Researcher: The site on this bacterial MmcQ-like protein mixes hydrophobic side chains with an acidic loop and several lysines. How can a nanobody cover the greasy parts while accommodating the charges?

The target sequence is: MNPNTTLHKYLINLPAALLDYPFGDDIHVYKVEGKVFAIYFEDAKSKRLNLKCDPVLAEQLRMVFSEVTPGYHMNKKHWNTVDLTGNLPQSEVFKQIDHSYALIVKKLPKAVKQRLRIQHEGLAWLS

The starting nanobody is: QVQLVETGGGLVQPGGSLRLSCTASGFTVSEVMMNWVRQAPGKGLEWLSGISKFSGSTYYADSVKGRFTISRDNAKNTLYLQMNSLQPDDTAVYFCAKTNYEIIDDRLKVSFDIWGQGTQVTVSS

Predicted structure:
């Protein structure tokens, strides 16, 4: 994915977000404190984003949006795949990214969450 | 049925070359990351090279960089390893392997889930 895209910038600007390429350049893994909150990948015809999601919300999103399907190569109860080549509004994609990121950070040890809040003013909504 | 079959091993003199092939059935090599791994006598497994699924970007261990070249032919569903400037310490059983991954406790765990039977390469004068 081009590092100048709006999507990349949104993902990498989340507090303490790091990008990793464990499978080469084609698959981008976004992590916070060693835990995965997003996986971006594309093939010749699609661009997709795997995101963690509350199981109830995940089923609801799949019913509402044709672009949202069970997580590709992921636990399908807790992960969705978002098709970025469809008509899903960018604001909805960002909401689902925020949701995934928040789920991951919520499970971090208390001391780690406190450090992140001190270092990153915008994390007040995680408390 | 998912299978990987390596061929092309054999005996070669120091400084020689060999080309290994790995043909897949039951899955498409261009849809996953594929790898070459070797095991020398009495030693553990050593990862040598990998090729990414879309772009075909190639990655090499330092021990083989510049001498070995990974490639694939998507029409034949086949992975290749061209080995040049072979030395006696390249003697090993060579395997191709498919990358797999899991998310456990929100952490990524990478492994090889499908292996070929291996092909013997012996470099000896």
């Amino acid at each position: 994915m081009n590092p100048n895209t709006t999507l990349h910038k949104y993902l990498i600007n989340l507090p303490a977000a790091l990008l990793d390429y464990p499978f080469g350049d084609d698959i981008h893994v976004y992590k916070v404190e060693g835990k995965v909150f997003a996986i971006y990948f594309e093939d010749a015809k699609s661009k997709r984003l795997n995101l963690k999601c509350d199981p109830v919300l995940a089923e609801q999103l799949r019913m509402v949006f044709s672009e949202v399907t069970p997580g590709y190569h992921m636990n399908k109860k807790h992960w969705n795949t978002v098709d970025l080549t469809g008509n899903l509004p960018q604001s909805e994609v960002f909401k689902q990214i925020d949701h995934s990121y928040a789920l991951i950070v919520k499970k971090l040890p208390k001391a780690v969450k406190q450090r992140l809040r001190i270092q990153h003013e915008g994390l007040a909504w995680l408390s | 049925q998912v299978q990987l079959v390596e061929t092309g091993g054999g005996l070669v003199q120091p400084g020689g070359s060999l080309r290994l092939s790995c043909t897949a059935s039951g899955f498409t090599v261009s849809e996953v990351m594929m790898n070459w791994v070797r095991q020398a006598p009495g030693k553990g497994l050593e990862w040598l090279s990998g090729i990414s699924k879309f772009s075909g970007s190639t990655y090499y261990a330092d021990s083989v960089k510049g001498r070995f070249t990974i490639s694939r032919d998507n029409a034949k569903n086949t992975l290749y390893l061209q080995m040049n400037s072979l030395q006696p310490d390249d003697t090993a059983v060579y395997f191709c392997a498919k990358t797999n991954y899991e998310i456990i406790d929100d952490r990524l765990k990478v492994s090889f889930d499908i292996w070929g039977q291996g092909t013997q390469v012996t470099v000896s004068s």

Modeller: We can compare replacements against a baseline, the best design so far. All structures and binding effects here are computed predictions, not measurements. Numbering runs sequentially along each chain, without an antibody scheme.

Researcher: The first step pairs F54E in CDR2 with Y101W in CDR3. Binder Phe54 lies against target Asp26, Glu42 and Asp43, and Tyr101 against target Phe23. What happens?

Modeller: Predicted binding is improved, and both replacements enter the baseline. Trp101 reaches target Ile27, Ile39, Phe41 and His73, and both it and binder Ile103 gain backbone hydrogen bonds to that histidine. Glu54 sits beside the like charge of target Asp43. The broad indole seems the likelier contributor, though this step cannot separate the two.

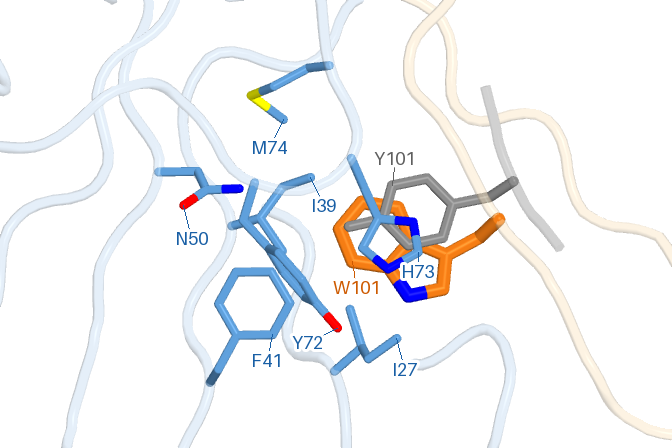
Y101W near target Ile27, Ile39, Phe41 and His73, with the old side chain gray, the new one orange and target residues blue. In every panel, a dashed line is a polar contact in that particular model; some don't hold up in repeat predictions, and the text doesn't count them.

Researcher: What about I103L with R107Q, both in CDR3? Ile103 contacts target Val36, Ile39, Met74 and Trp79. Arg107 hydrogen-bonds to the target's Gly34 backbone, close to its positive Lys35.

Modeller: Predicted binding is essentially unchanged, so the baseline stays. Leu103 keeps those contacts except target Ile39, while Gln107 only grazes its neighbours. Binder Asp105 switches its salt bridge from target Lys35 to target Lys107. Relief of repulsion may offset the lost contacts.

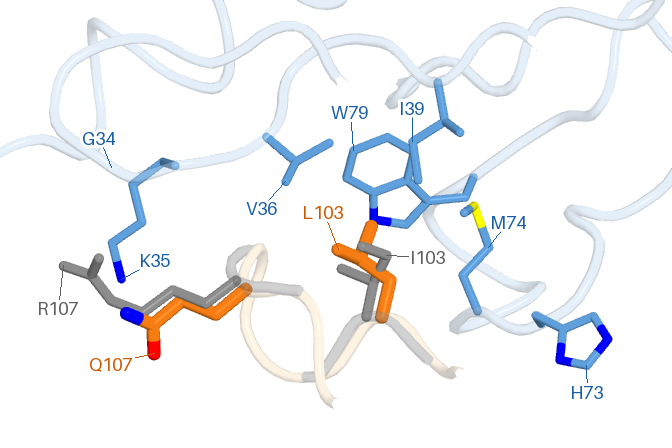
I103L and R107Q beside target Gly34, Lys35, Val36, Met74 and Trp79.

Researcher: Next is K53G with W101F. Lys53 in CDR2 rests on target Asp26, near target Arg48, and Trp101 spans the target's hydrophobic patch from Ile27 to His73.

Modeller: This pair is inferior by the score. Gly53 keeps a backbone hydrogen bond to target Asp26, but Phe101 touches only target Phe23 and Phe41. The smaller ring probably covers too little surface, and glycine may also loosen CDR2.

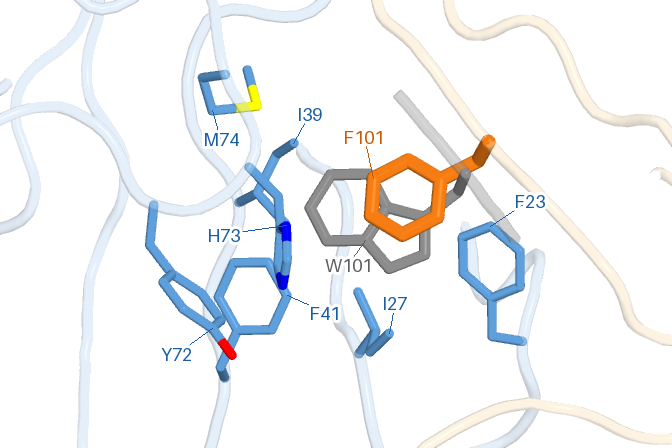
W101F among target Phe23, Ile27, Ile39, Phe41 and His73.

Researcher: And I103L with D105I? Ile103 sits against target Val36 and Met74, while Asp105 in CDR3 forms a salt bridge with target Lys35.

Modeller: Predicted affinity falls. Leu103 packs as it does in the earlier pair, but Ile105 finds no stable partner. Since that earlier pair is neutral, suspicion rests on removing a carboxylate near the target's lysines.

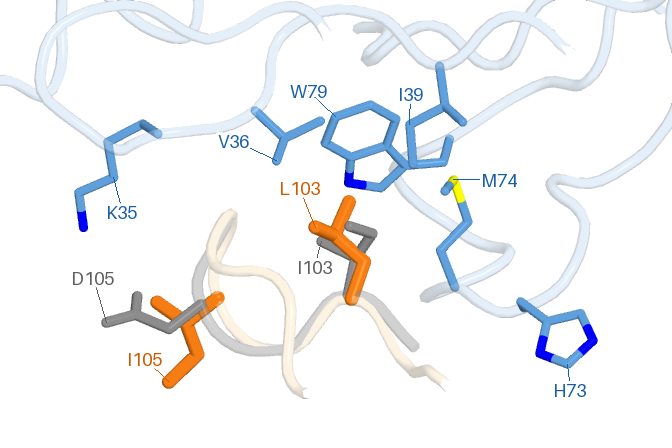
I103L and D105I with target Lys35, Val36, Met74 and Trp79.

Researcher: How does M33Y with W101L fare? Met33 in CDR1 touches target Phe23, and Trp101 covers target Ile27, Ile39, Phe41 and His73.

Modeller: It is expected to reduce affinity. Tyr33 adds contacts with target Asp26 and Ile27, but Leu101 reaches only target Phe23. Leucine is probably too small to stand in for the indole, although the tyrosine's own effect is unresolved.

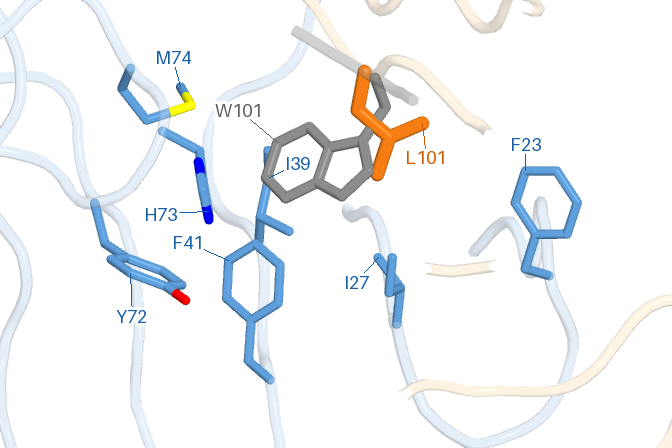
W101L near target Phe23, Ile27, Ile39 and His73.

Researcher: N100S comes alone. In CDR3, Asn100 just brushes target His73.

Modeller: Predicted binding is about the same, and the baseline is kept. Ser100 has no lasting contact. Binder Trp101 and Ile103 lose their backbone hydrogen bonds to target His73, which suggests those bonds are not decisive by themselves.

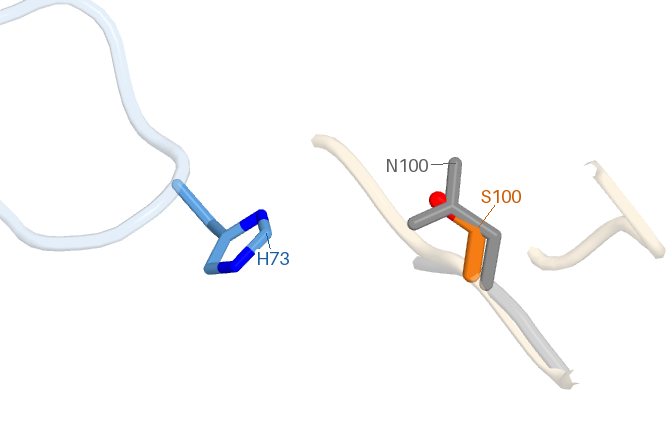
N100S beside target His73.

Researcher: E102D shortens another CDR3 side chain at the edge of target His73. Does that matter?

Modeller: Predicted affinity holds roughly level, so Glu102 stays. Asp102 makes no consistent contact, and small gains in CDR2 accompany small losses in CDR3. This side chain appears peripheral.

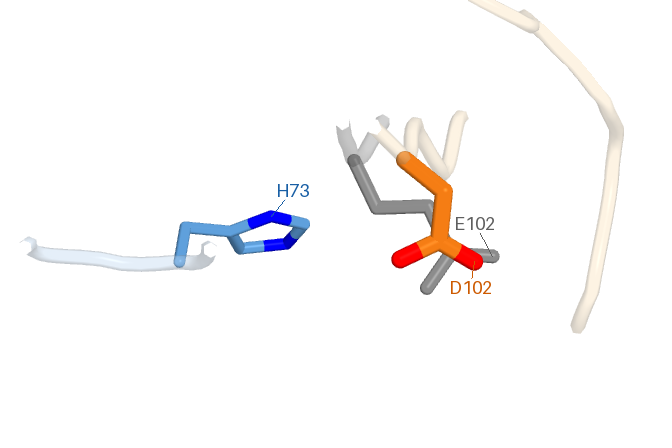
E102D beside target His73.

Researcher: Consider I103W with V110Y. Ile103 nestles among target Val36, Ile39, Met74 and Trp79, and Val110 in CDR3 touches target Phe23.

Modeller: Predicted binding is greatly reduced. The complex has no reliable modelled arrangement, so new contacts cannot be assigned. Large aromatics may crowd places that suit compact side chains, but either replacement could be responsible.

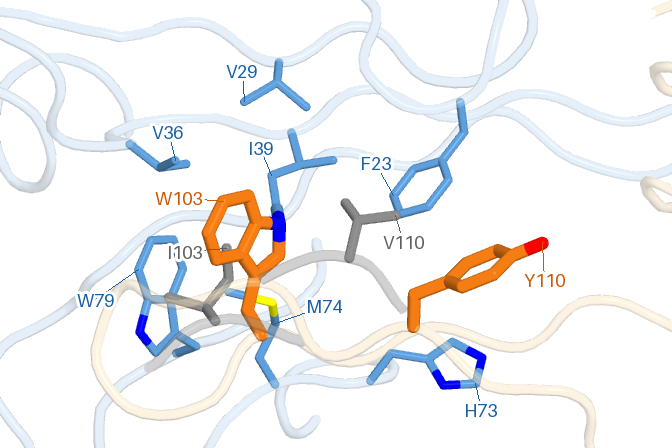
I103W and V110Y with target Phe23, Val36, Ile39, Met74 and Trp79.

Researcher: What of Y59K with L108W? Tyr59 in CDR2 lies on target Gly24 and hydrogen-bonds to the target's Asp25 backbone. Leu108 in CDR3 meets target Pro22.

Modeller: The variant is far inferior by the score, and its placement on the target is uncertain. Losing the tyrosine's packing or forcing in an indole could each explain it, but there are no dependable contacts to decide.

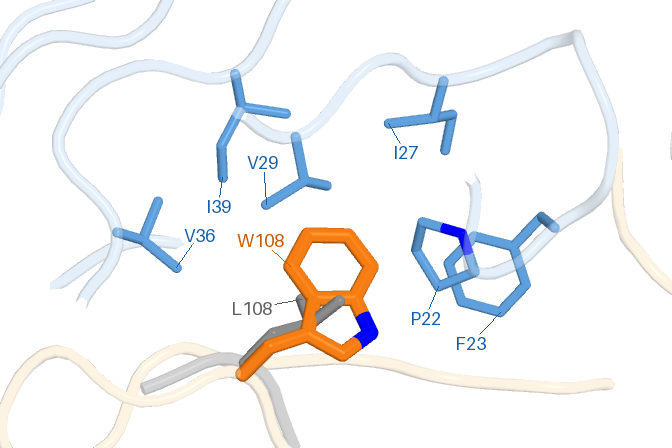
L108W near target Pro22, Phe23, Ile27 and Val29.

Researcher: Then S57R with I103K. Ser57 in CDR2 hydrogen-bonds to target Asp25, and Ile103 contacts the target's cluster around Val36 and Met74.

Modeller: Predicted affinity falls sharply, with no trustworthy binding geometry. Burying lysine's charge among hydrophobic groups is a plausible cost, and arginine may not fit where serine does.

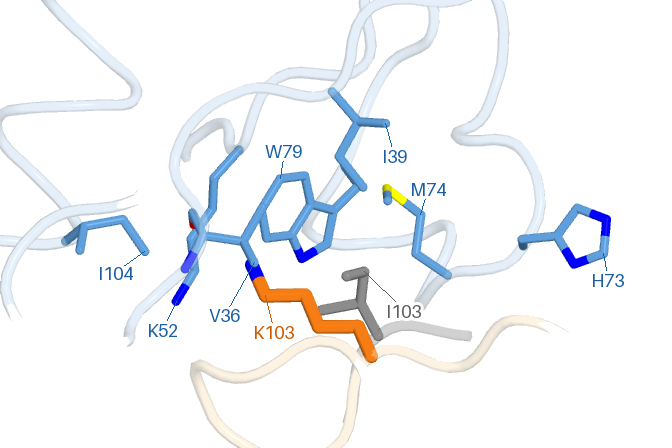
I103K, laid onto the earlier design's pose, near target Val36, Ile39, Lys52, Met74 and Trp79.

Researcher: What does M33F do alone, given that Met33 leans on target Phe23?

Modeller: It is expected to enhance affinity, and Phe33 joins Glu54 and Trp101 in the baseline. Its partner is still target Phe23. A rigid aromatic ring may pack against that ring better than flexible methionine does.

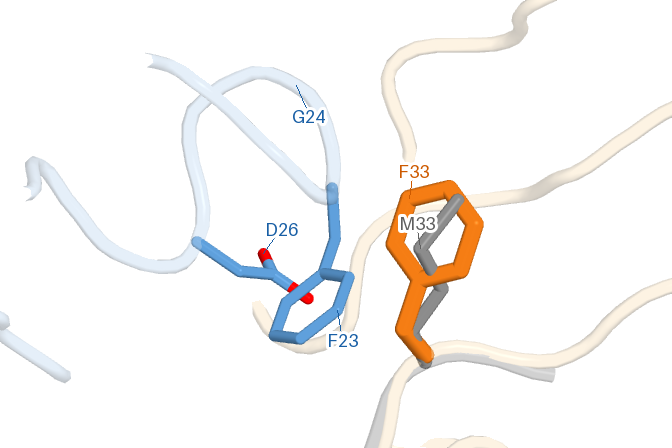
M33F with target Phe23, Gly24 and Asp26.

Researcher: Now K53G with W101Y. Lys53 contacts target Asp26, and in this baseline Trp101 touches target Phe23, Ile27, Ile39, Tyr72 and His73.

Modeller: Predicted binding is reduced. Gly53 retains the backbone hydrogen bond to target Asp26, while Tyr101 keeps only target Phe23 and His73. Again a single ring seems to cover too little, though glycine's share is unknown.

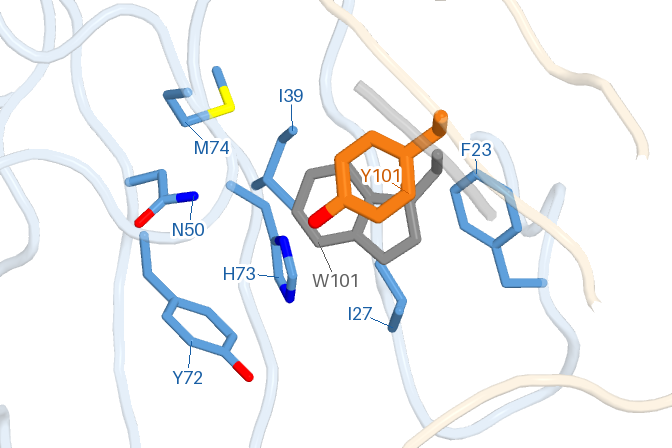
W101Y among target Phe23, Ile27, Ile39, Tyr72 and His73.

Researcher: How about E102Y with R107E? Glu102 grazes target His73, and Arg107 bonds to the target's Gly34 backbone while lying against its Lys35.

Modeller: There is no appreciable change in predicted binding, and neither is carried forward. Tyr102 remains marginal. Glu107 forms a salt bridge with target Lys35 but gives up the backbone bond, possibly an even trade.

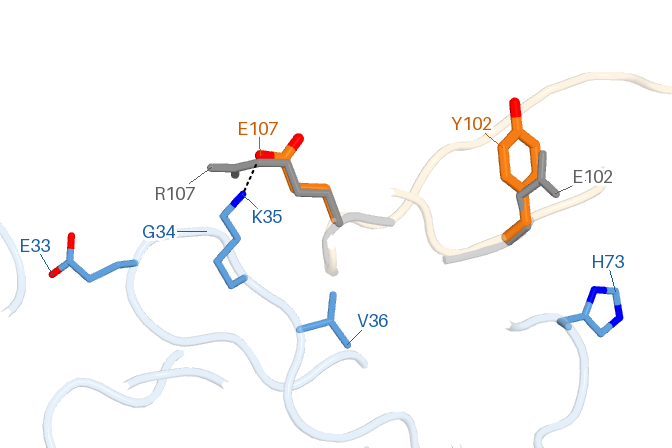
R107E and E102Y near target Gly34, Lys35 and His73.

Researcher: The next step is F33M with D105T. Phe33 rests on target Phe23, while Asp105 now makes only glancing contact with target Lys35.

Modeller: Predicted affinity falls steeply. Met33 still meets target Phe23, and Thr105 still skims target Lys35. Undoing the favorable phenylalanine probably contributes, as may losing a negative charge near the lysines, but the contacts do not explain so large a drop.

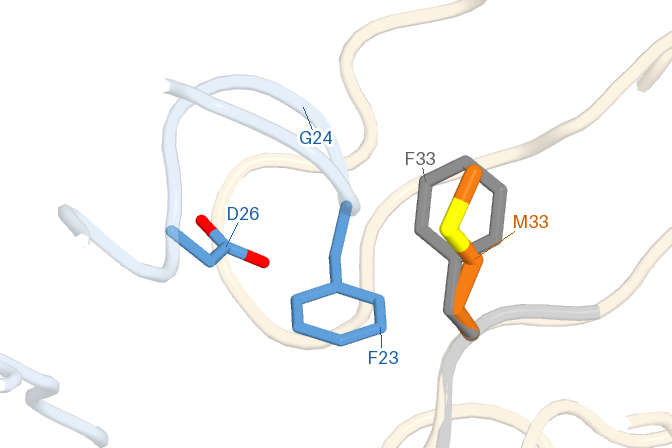
F33M with target Phe23, Gly24 and Asp26.

Researcher: And D106E with L108F? Asp106 in CDR3 forms salt bridges with target Lys52 and Lys107 and pairs its backbone with target Val36. Leu108 touches target Pro22.

Modeller: By the score, this is inferior. Glu106 preserves those bonds, and Phe108 adds target Phe23, Ile27, Val29 and Ile39, while binder Ser52 loses its hydrogen bond to target Asp25. Extra contacts need not help: the larger side chains may strain the fit, though the cause is unclear.

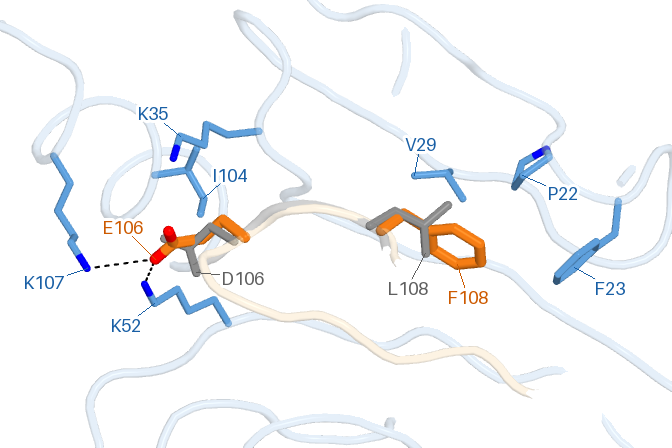
D106E and L108F beside target Pro22, Phe23, Val29, Lys52 and Lys107.

Researcher: What about E102Y with I103V? Glu102 lightly touches target His73, and Ile103 contacts target Val36, Ile39, Met74 and Trp79.

Modeller: Predicted affinity rises, and both enter the baseline. Tyr102 hardly engages the target, while Val103 keeps target Met74 and the backbone bond to target His73. Binder Asn100 gains a hydrogen bond to that histidine, and binder Leu108 reaches target Ile27. The smaller valine may let the loop settle, but neither replacement is tested alone.

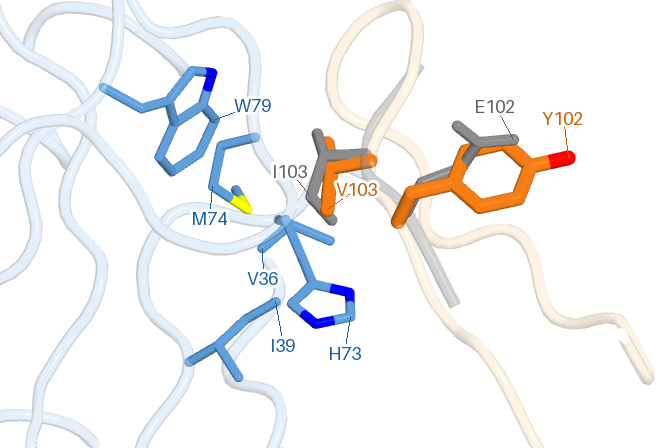
I103V and E102Y near target Val36, Ile39, His73, Met74 and Trp79.

Researcher: How does W101M compare? Trp101 now contacts target Phe23, Ile27, Ile39, Phe41, Tyr72 and His73.

Modeller: Predicted binding is much reduced. Met101 retains the others but loses target Tyr72 and His73, and several CDR2 hydrogen bonds vanish. This single replacement isolates tryptophan's importance, probably because its broad, rigid ring bridges both sides of the patch.

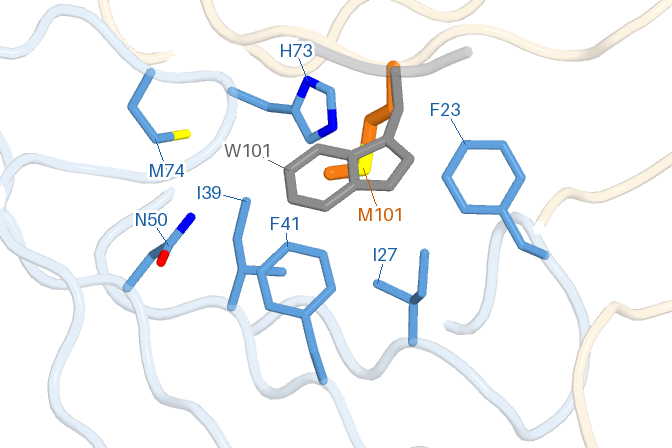
W101M among target Phe23, Ile27, Ile39, Phe41 and His73.

Researcher: Which design ranks highest overall?

Modeller: The one carrying M33F, F54E, Y101W, E102Y and I103V. It is far superior to the start by the score, with moderate confidence in its predicted interface.

Its sequence is: QVQLVETGGGLVQPGGSLRLSCTASGFTVSEVFMNWVRQAPGKGLEWLSGISKESGSTYYADSVKGRFTISRDNAKNTLYLQMNSLQPDDTAVYFCAKTNWYVIDDRLKVSFDIWGQGTQVTVSS

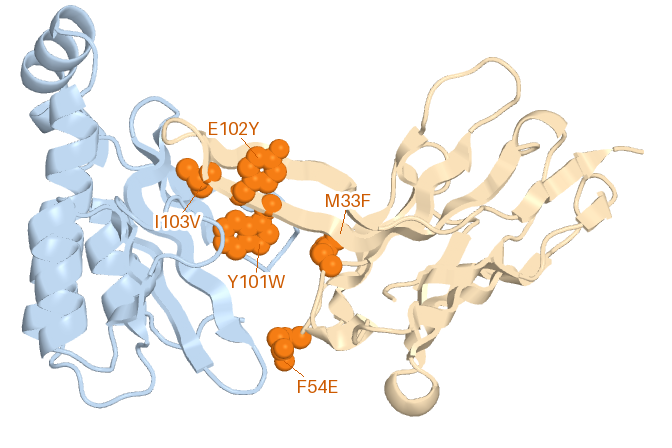
The whole final complex, with the target pale blue, the binder pale orange and side chains that differ from the start as orange spheres.

Researcher: So what does this target want from a binder?

Modeller: The predictions favor tryptophan at binder position 101 across the hydrophobic patch, phenylalanine at 33 against target Phe23, and a compact aliphatic residue at 103 beside target Met74. Around that core, they favor keeping binder Asp105 and Asp106 near the target's lysines, while CDR2 serines and Lys53 hydrogen-bond to its acidic loop. Binder positions 100, 102 and 107 appear more tolerant.

They disfavor shrinking binder residue 101. On the less certain evidence of paired replacements, they also argue against charge or a large ring at 103, bulky aromatics at 108 and 110, glycine at 53, and long positive side chains at 57 and 59.